Biochemist: The target is an AraC family transcriptional regulator from Pseudomonadota, with this sequence: MLRVARALIDDPADARAIDAWAALACVSERTLSRRFVEETGFSFRVWRQRAKLMRALEMLAEGQAVTTIALDLGYATASGFIALFRRTFGEPPAAYRADVIDAGRVDP

The starting nanobody, numbered sequentially along its chain, is: QLQLVESGGGLVQAGGSMRLSCAASGTYDLPNVGWHRQAPGKQRELVAKILFETPIYDDSVKGRFTISRDNTKNTVYLQMNSLKVEDTAVYYCAARILLGGDAQYWGQGTQVTVSS

The two are predicted to dock like this:
């Protein structure tokens, strides 16, 4: 199992670059990058973004403020986070919260 | 390039069940994939979508329809139970690609007809 991929899911705010993760795994950066795509199907950059956005959905469902979510996940600004969220999910974070929490659209 | 191909549509009696499939090409990360429908003379409307692992349903289908995905087959399913004549429409698969810009990709659609 690729430990780096799981670690990013468990702590999406971890800002370590791929070279730091490669050192921890005792492999070259090139080796880790190749193995990452082979085992996950996605690049390190895509996987990290996936991990952050998956956590963002959970934090929204828990009722956390959008600005808090952006800061905790390591985005530079709330507006940058909102734009990425909208581009990814087709709606801004506030609309998602209304859809899943207030409107009861999530399958229980 | 991402291509979405729907299958499984057809004719079914009211109260019946049907399962739609949407096969996605390639190895794209699809953080937003789901189903829309368009009845004759009406606007296309959301039916259900999955945001990563979280399903979201339109109120008109909640409790009757279930969306799911099988990542090993790059396929998204819509299980439709307790079908009503009002569910008659062309059903379209739609998806967005993670870090793929603003584009939403659409299949060509599959007809579902519910007879009374």
């Amino acid at each position: 199992m690729l430990r780096v991929a799981r670690a990013l899911i468990d702590d999406p705010a971890d800002a370590r670059a791929i070279d730091a993760w490669a050192a921890l795994a005792c492999v070259s950066e090139r080796t880790l990058s190749r193995r990452f795509v082979e085992e996950t199907g996605f690049s390190f950059r895509v996987w990290r973004q996936r991990a952050k956005l998956m956590r963002a959905l959970e934090m929204l469902a828990e009722g956390q403020a959008v600005t808090t979510i952006a800061l905790d996940l390591g985005y530079a600004t709330a507006s940058g986070f909102i734009a990425l969220f909208r581009r990814t999910f087709g709606e801004p974070p506030a609309a998602y919260r209304a859809d899943v929490i207030d409107a009861g659209r999530v399958d229980p | 390039q991402l291509q979405l191909v729907e299958s499984g549509g057809g004719l079914v009696q009211a109260g019946g069940s049907m399962r739609l499939s949407c096969a996605a090409s390639g190895t794209y990360d699809l953080p937003n994939v789901g189903w829309h429908r368009q009845a004759p003379g009406k606007q296309r409307e959301l039916v259900a979508k999955i945001l990563f692992e979280t399903p979201i349903y339109d109120d008109s289908v909640k409790g009757r329809f279930t969306i799911s995905r099988d990542n090993t087959k790059n396929t998204v399913y819509l299980q439709m139970n307790s079908l009503k004549v009002e569910d008659t429409a062309v059903y379209y698969c739609a998806a967005r690609i993670l870090l793929g810009g603003d584009a939403q990709y659409w299949g060509q659609g599959t007809q579902v007809t519910v007879s009374s």

Structural biologist: All structures and effects here are computed, not measured, with each effect coming from a comparison of how predicted interfaces score.

Biochemist: What does I56E do in CDR2?

Structural biologist: It is predicted to be strongly deleterious. The binder's Ile56 rests against the target's Tyr96, and with glutamate there the nanobody cannot be placed reliably. A negative charge is probably a poor substitute for a nonpolar surface beside that ring.

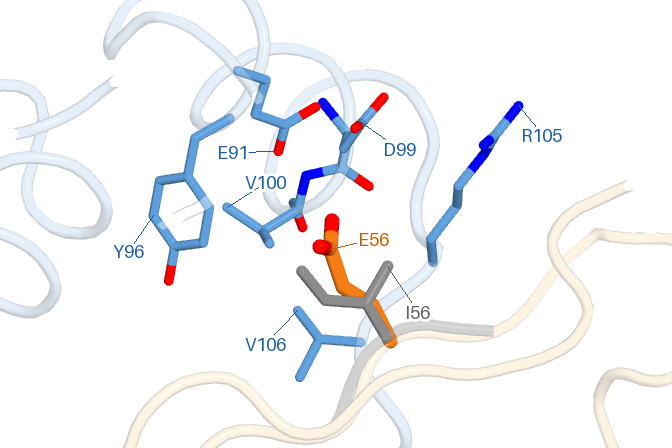
I56E overlaid on the earlier pose, with the old side chain gray, the new one orange, and target residues including Tyr96 and Asp99 blue. Dashes in these pictures mark polar contacts in a single prediction; a bond that most other predictions lack is treated as absent in the text.

Biochemist: And F52S, in the same loop?

Structural biologist: That design ranks far lower than the start. The binder's Phe52 sits among the target's Arg50, Leu53, Met54 and Phe89, while the serine version has no dependable binding mode. Serine is presumably too small and polar to cover this largely hydrophobic patch.

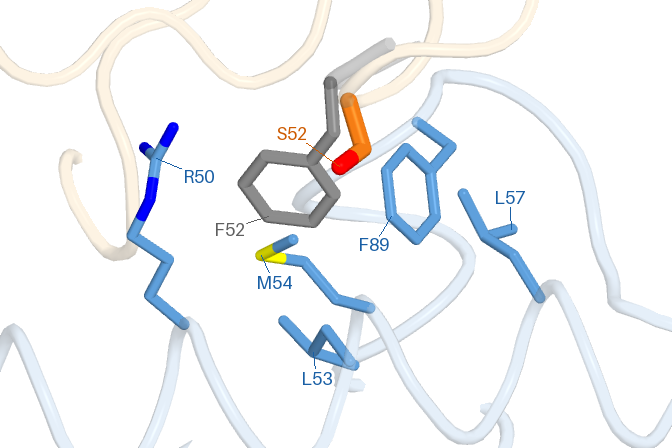
F52S superimposed on the earlier pose, beside target residues Arg50, Leu53, Met54 and Phe89.

Biochemist: How does T54Y compare?

Structural biologist: It is predicted to be neutral. Thr54 in CDR2 only grazes the target's Tyr96, whereas tyrosine lies against the target's Leu57 and hydrogen-bonds to its Glu58. The added contacts bring no evident gain, so the starting sequence remains the working design.

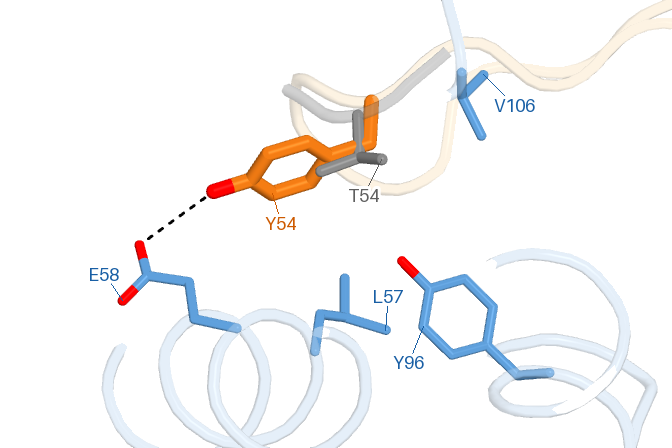
T54Y with target residues Leu57, Glu58 and Tyr96.

Biochemist: What about L99I, over in CDR3?

Structural biologist: The modelled interaction gets much weaker. The binder's Leu99 lies along a target helix at Arg45, Val46 and Gln49, and isoleucine leaves the docking uncertain. Since both residues are hydrophobic and equal in size, I suspect shape: isoleucine branches closer to the backbone.

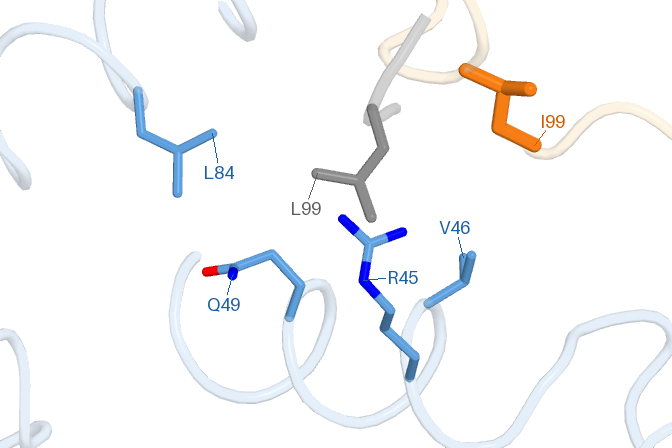
L99I laid onto the earlier pose, near target residues Arg45, Val46 and Gln49.

Biochemist: What happens with P31G in CDR1?

Structural biologist: It is far inferior by the score. The binder's Pro31 touches the target's Thr88, and the glycine design yields no trustworthy complex. Glycine removes that side-chain contact and may also leave the loop too flexible.

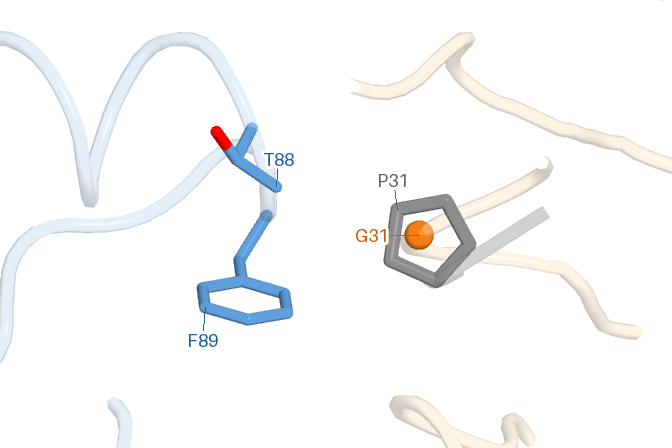
P31G beside target residues Thr88 and Phe89.

Biochemist: How does R96Q fare?

Structural biologist: It ranks far below the working design. Arg96 in CDR3 hydrogen-bonds to the backbone of the target's Arg87 and leans on its Gly90. With glutamine, the binder's placement is unreliable. Glutamine can donate hydrogen bonds too, but may lack the reach or charge this site calls for.

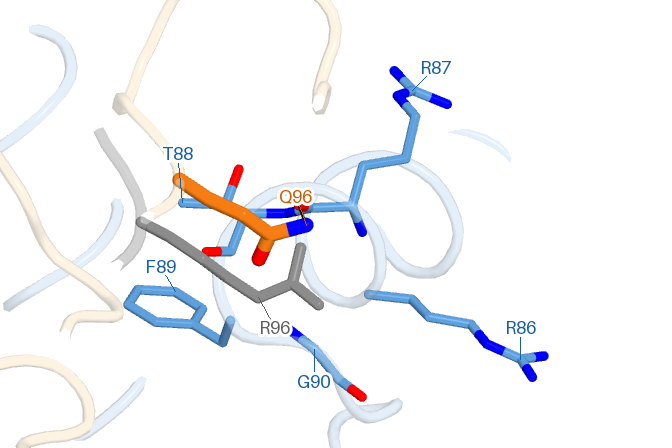
R96Q with the target stretch from Arg86 to Gly90.

Biochemist: Back at position 56, what does I56F do?

Structural biologist: It is predicted to be beneficial, and this becomes the working design. Where isoleucine meets the target's Tyr96, phenylalanine also reaches its Asp99, Val100 and Ala103. The binder's Lys49 gains a salt bridge to that Asp99 as well. A larger nonpolar side chain seems to cover this helix face better than either isoleucine or glutamate.

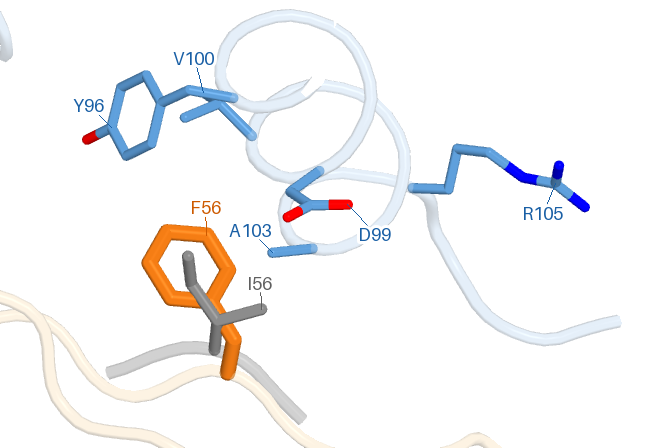
I56F with target residues Tyr96, Asp99, Val100 and Ala103.

Biochemist: What comes of combining D29E/R96N/G101F?

Structural biologist: The modelled interaction becomes far weaker. In the working design, Asp29 in CDR1 contacts the target's Phe42 and Val46 and pairs with its Arg50. In CDR3, Arg96 bonds to the backbone of the target's Arg87, a residue that Gly101 just brushes. The mutant has no convincing pose, and the blame cannot be divided, although R96Q suggests that losing the arginine could be enough.

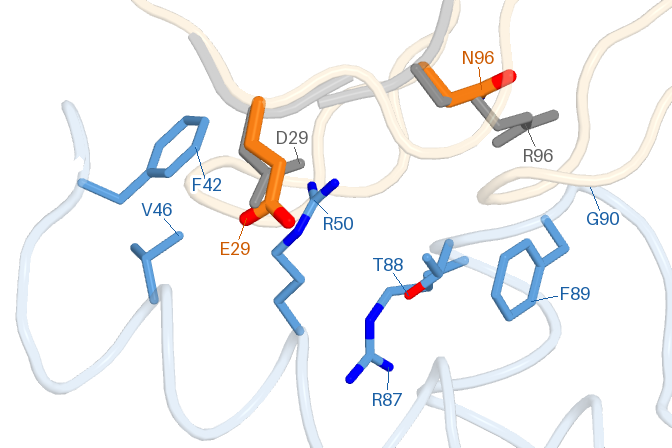
R96N and D29E overlaid on the earlier pose, with target residues Phe42, Arg50, Arg87 and Gly90.

Biochemist: And D29I by itself?

Structural biologist: That mutation is predicted to be severely deleterious. Isoleucine cannot reproduce the aspartate's salt bridge with the target's Arg50, and no reliable complex emerges. Hydrophobic bulk near the target's Phe42 and Val46 apparently does not replace a small, charged side chain.

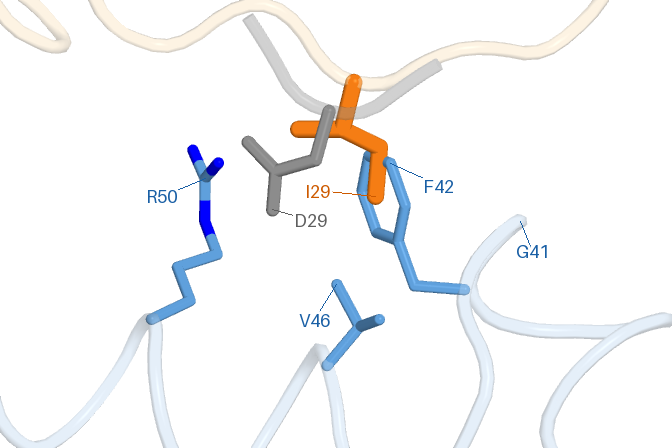
D29I placed on the earlier pose, near target residues Phe42, Val46 and Arg50.

Biochemist: What is the effect of F52L?

Structural biologist: The modelled interaction gets stronger, so F52L joins I56F in the working design. Leucine keeps the target's Met54, Leu57 and Phe89 but gives up phenylalanine's contacts with its Arg50 and Leu53. The binder's Asp29 and Leu98 also lose touch with the target's Val46. These losses do not explain the gain; perhaps leucine fits more comfortably while supplying the hydrophobic surface that serine lacks.

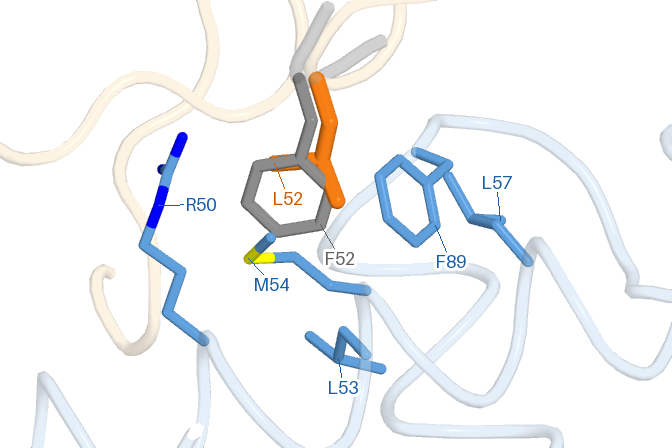
F52L among target residues Arg50, Leu53, Met54, Leu57 and Phe89.

Biochemist: Where does L99D land?

Structural biologist: Far lower in the ranking. Aspartate forms a salt bridge with the target's Arg45, but leucine's packing against that residue and the neighboring Val46 and Gln49 disappears. An ion pair that competes with water probably cannot repay the loss of a snug nonpolar fit.

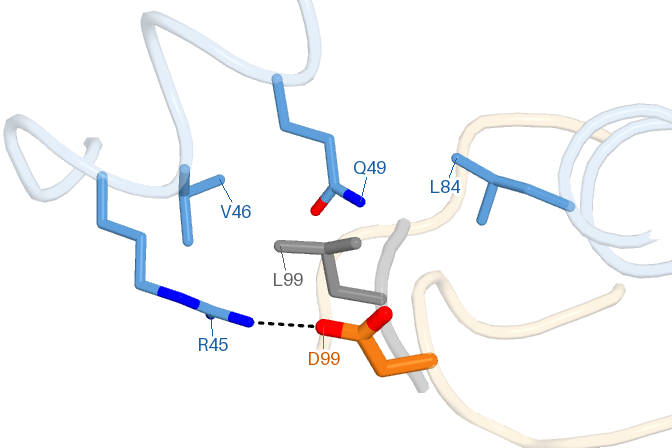
L99D with target residues Arg45, Val46 and Gln49.

Biochemist: What about L98T, next door?

Structural biologist: By the score, it is much inferior. Leu98 in CDR3 nestles against the target's Gln49 and Arg50, and the threonine design cannot be docked with confidence. Those long polar side chains have carbon-rich stems that leucine can cover, and threonine may be too short and polar to do so.

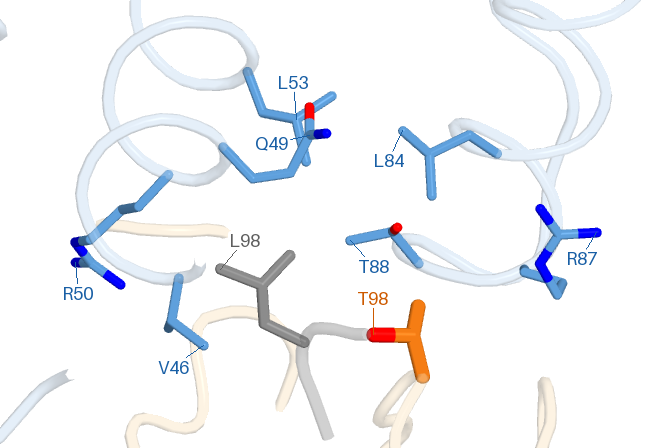
L98T superimposed on the earlier pose, with target residues including Gln49 and Arg50.

Biochemist: How does P31A/N32M/T54D turn out?

Structural biologist: It ranks higher, and all three mutations enter the working design. In CDR1, Ala31 contacts the target's Phe89, where proline meets its Thr88. The binder's Met32 only skims those residues, giving up asparagine's packing and backbone hydrogen bond with Phe89. In CDR2, Asp54 turns a glancing contact with the target's Tyr96 into a hydrogen bond and forms a salt bridge with its Arg105.

Elsewhere, the target's Arg50 switches its salt bridge from the binder's Asp29 to the binder's Glu53. Binder residues Leu51 and Arg96 pick up the target's Glu91 and Phe89, respectively. The new polar links may drive the gain, but no mutation can be credited individually.

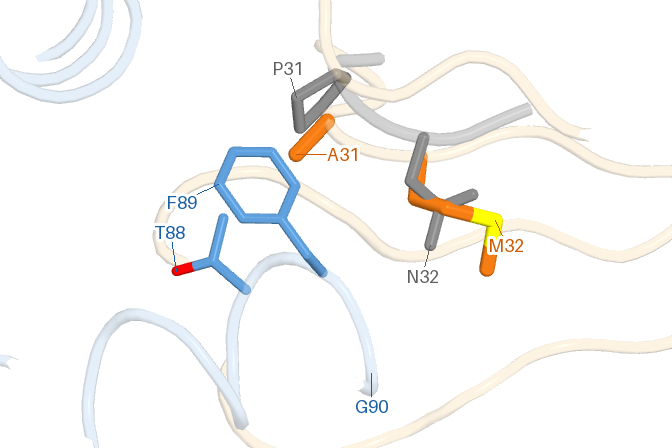
N32M and P31A beside target residues Thr88, Phe89 and Gly90.

Biochemist: What does K49H do in CDR2?

Structural biologist: It is predicted to be highly deleterious. The binder's Lys49 forms salt bridges with the target's Glu91 and Asp99, whereas histidine, shorter and mostly uncharged, holds no lasting contact. The binder's Leu51 also loses Glu91. Its Leu52 and Leu98 gain the target's Arg50 and Val46, respectively, but that seems not to offset leaving the acidic pair without its lysine.

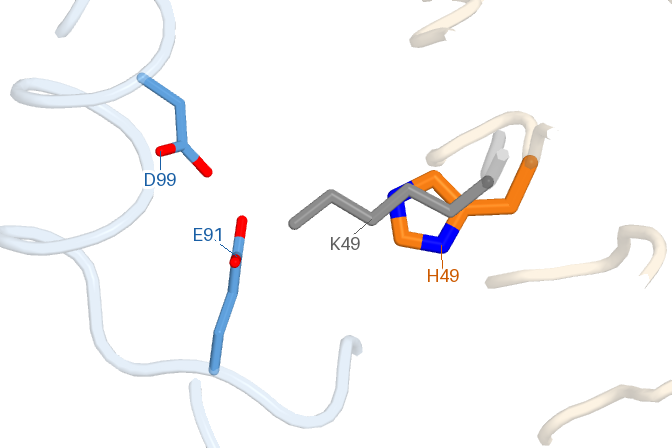
K49H with target residues Glu91 and Asp99.

Biochemist: And if the mutation is L98K?

Structural biologist: The modelled interaction weakens sharply. Leucine lies against the target's Gln49 and Arg50, while the lysine design finds no credible arrangement. Repulsion from that arginine may contribute, though the threonine result suggests that losing leucine's nonpolar shape is costly in itself.

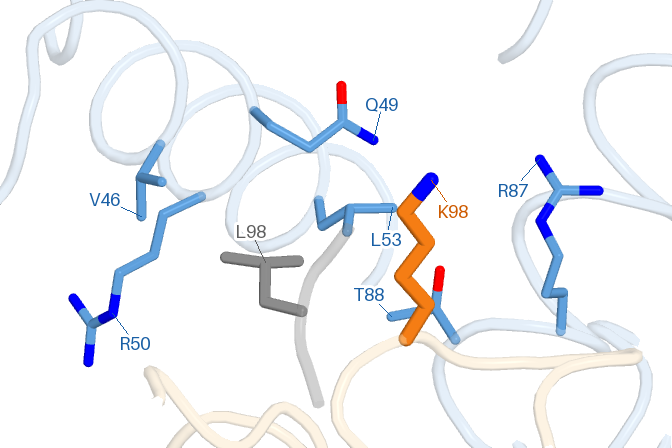
L98K laid onto the earlier pose, near target residues Val46, Gln49 and Arg50.

Biochemist: How about K49D/L51Y/D54Y, all in CDR2?

Structural biologist: That design ranks much lower. In the working design, Lys49 pairs with the target's Glu91 and Asp99, Leu51 sits against the target's Phe89, Glu91 and Tyr96, and Asp54 links to the target's Tyr96 and Arg105. The mutant's pose is too uncertain to read contacts from. Reversing the charge beside an acidic pair is a plausible cause, but either tyrosine could share responsibility.

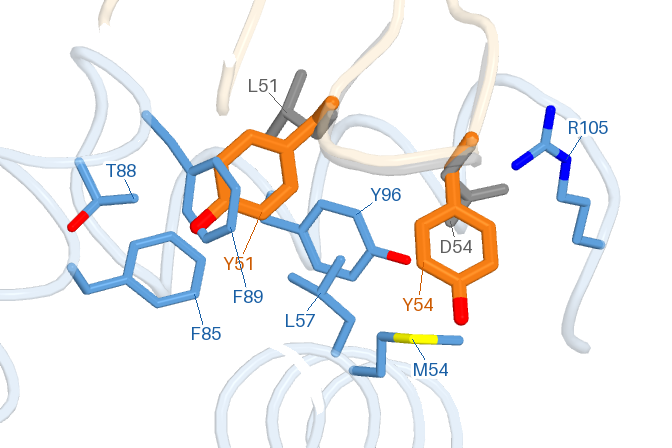
D54Y and L51Y overlaid on the earlier pose, with target residues including Phe89, Tyr96 and Arg105.

Biochemist: What is the prediction for L99K?

Structural biologist: It is markedly inferior by the score. Leucine's fit against the target's Arg45, Val46 and Gln49 gives way to a poorly defined complex. A positive charge near that arginine is probably unwelcome, and the isoleucine and aspartate results also point to a preference for leucine's particular shape.

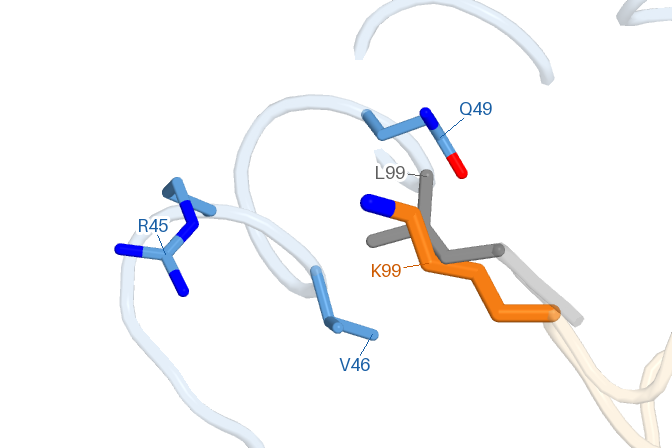
L99K beside target residues Arg45, Val46 and Gln49.

Biochemist: And F56I/L98F/L99D?

Structural biologist: Together they are predicted to be strongly deleterious. The binder's Ile56 keeps the target's Tyr96 and Asp99 but loses its Val100, Ala103 and Arg105. The binder's Phe98 stays on the target's Arg50 and trades Gln49 for Met54, Thr88 and Phe89. Of leucine's partners, the binder's Asp99 retains only the target's Val46.

Elsewhere, the binder's Asp29 takes the salt bridge to the target's Arg50 back from Glu53. The binder's Leu51 gains the target's Leu57, while its Leu52 loses the target's Leu53 and Phe89. The earlier single mutations make positions 56 and 99 likely contributors, leaving the effect of L98F unresolved.

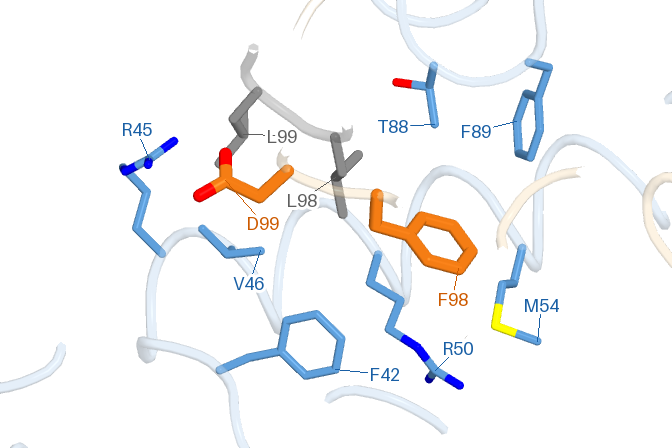
L98F and L99D with target residues including Arg45, Val46, Arg50, Met54 and Phe89.

Biochemist: Which design ranks highest overall?

Structural biologist: The one carrying P31A/N32M/F52L/T54D/I56F. It is far superior to the start by the score, and its interface is predicted with confidence. Its sequence is: QLQLVESGGGLVQAGGSMRLSCAASGTYDLAMVGWHRQAPGKQRELVAKILLEDPFYDDSVKGRFTISRDNTKNTVYLQMNSLKVEDTAVYYCAARILLGGDAQYWGQGTQVTVSS

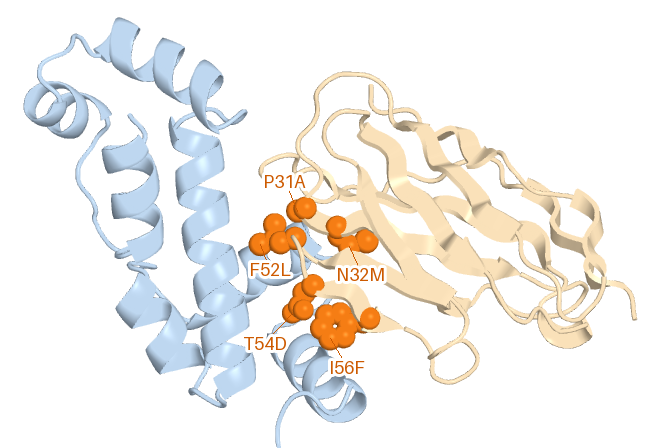
The whole final complex, with the target pale blue, the binder pale orange, and side chains that differ from the start as orange spheres.

Biochemist: So what does this target want from a binder?

Structural biologist: The predictions favor well-fitted hydrophobic side chains in CDR2 and CDR3. Leucine at binder position 52 suits the target patch around Met54, Leu57 and Phe89, with the binder's Leu51 alongside. Phenylalanine at 56 covers the target helix from Tyr96 to Ala103, and leucines at 98 and 99 cover the one from Arg45 to Arg50.

Around these, they favor complementary polar groups: lysine at 49 for the target's Glu91 and Asp99, and arginine at 96 for the backbone of its Arg87. Aspartate at 54 meets the target's Tyr96 and Arg105, though its support comes only in combination with alanine at 31 and methionine at 32. Aspartate remains the best-supported choice at 29, even with the binder's Glu53 pairing with the target's Arg50.

The predictions argue against serine at 52, glutamate at 56, glycine at 31, isoleucine at 29, and removing the positive charge at 49 or 96. They also disfavor polar or charged replacements for the leucines at 98 and 99, and at 99 even isoleucine is predicted to weaken binding greatly.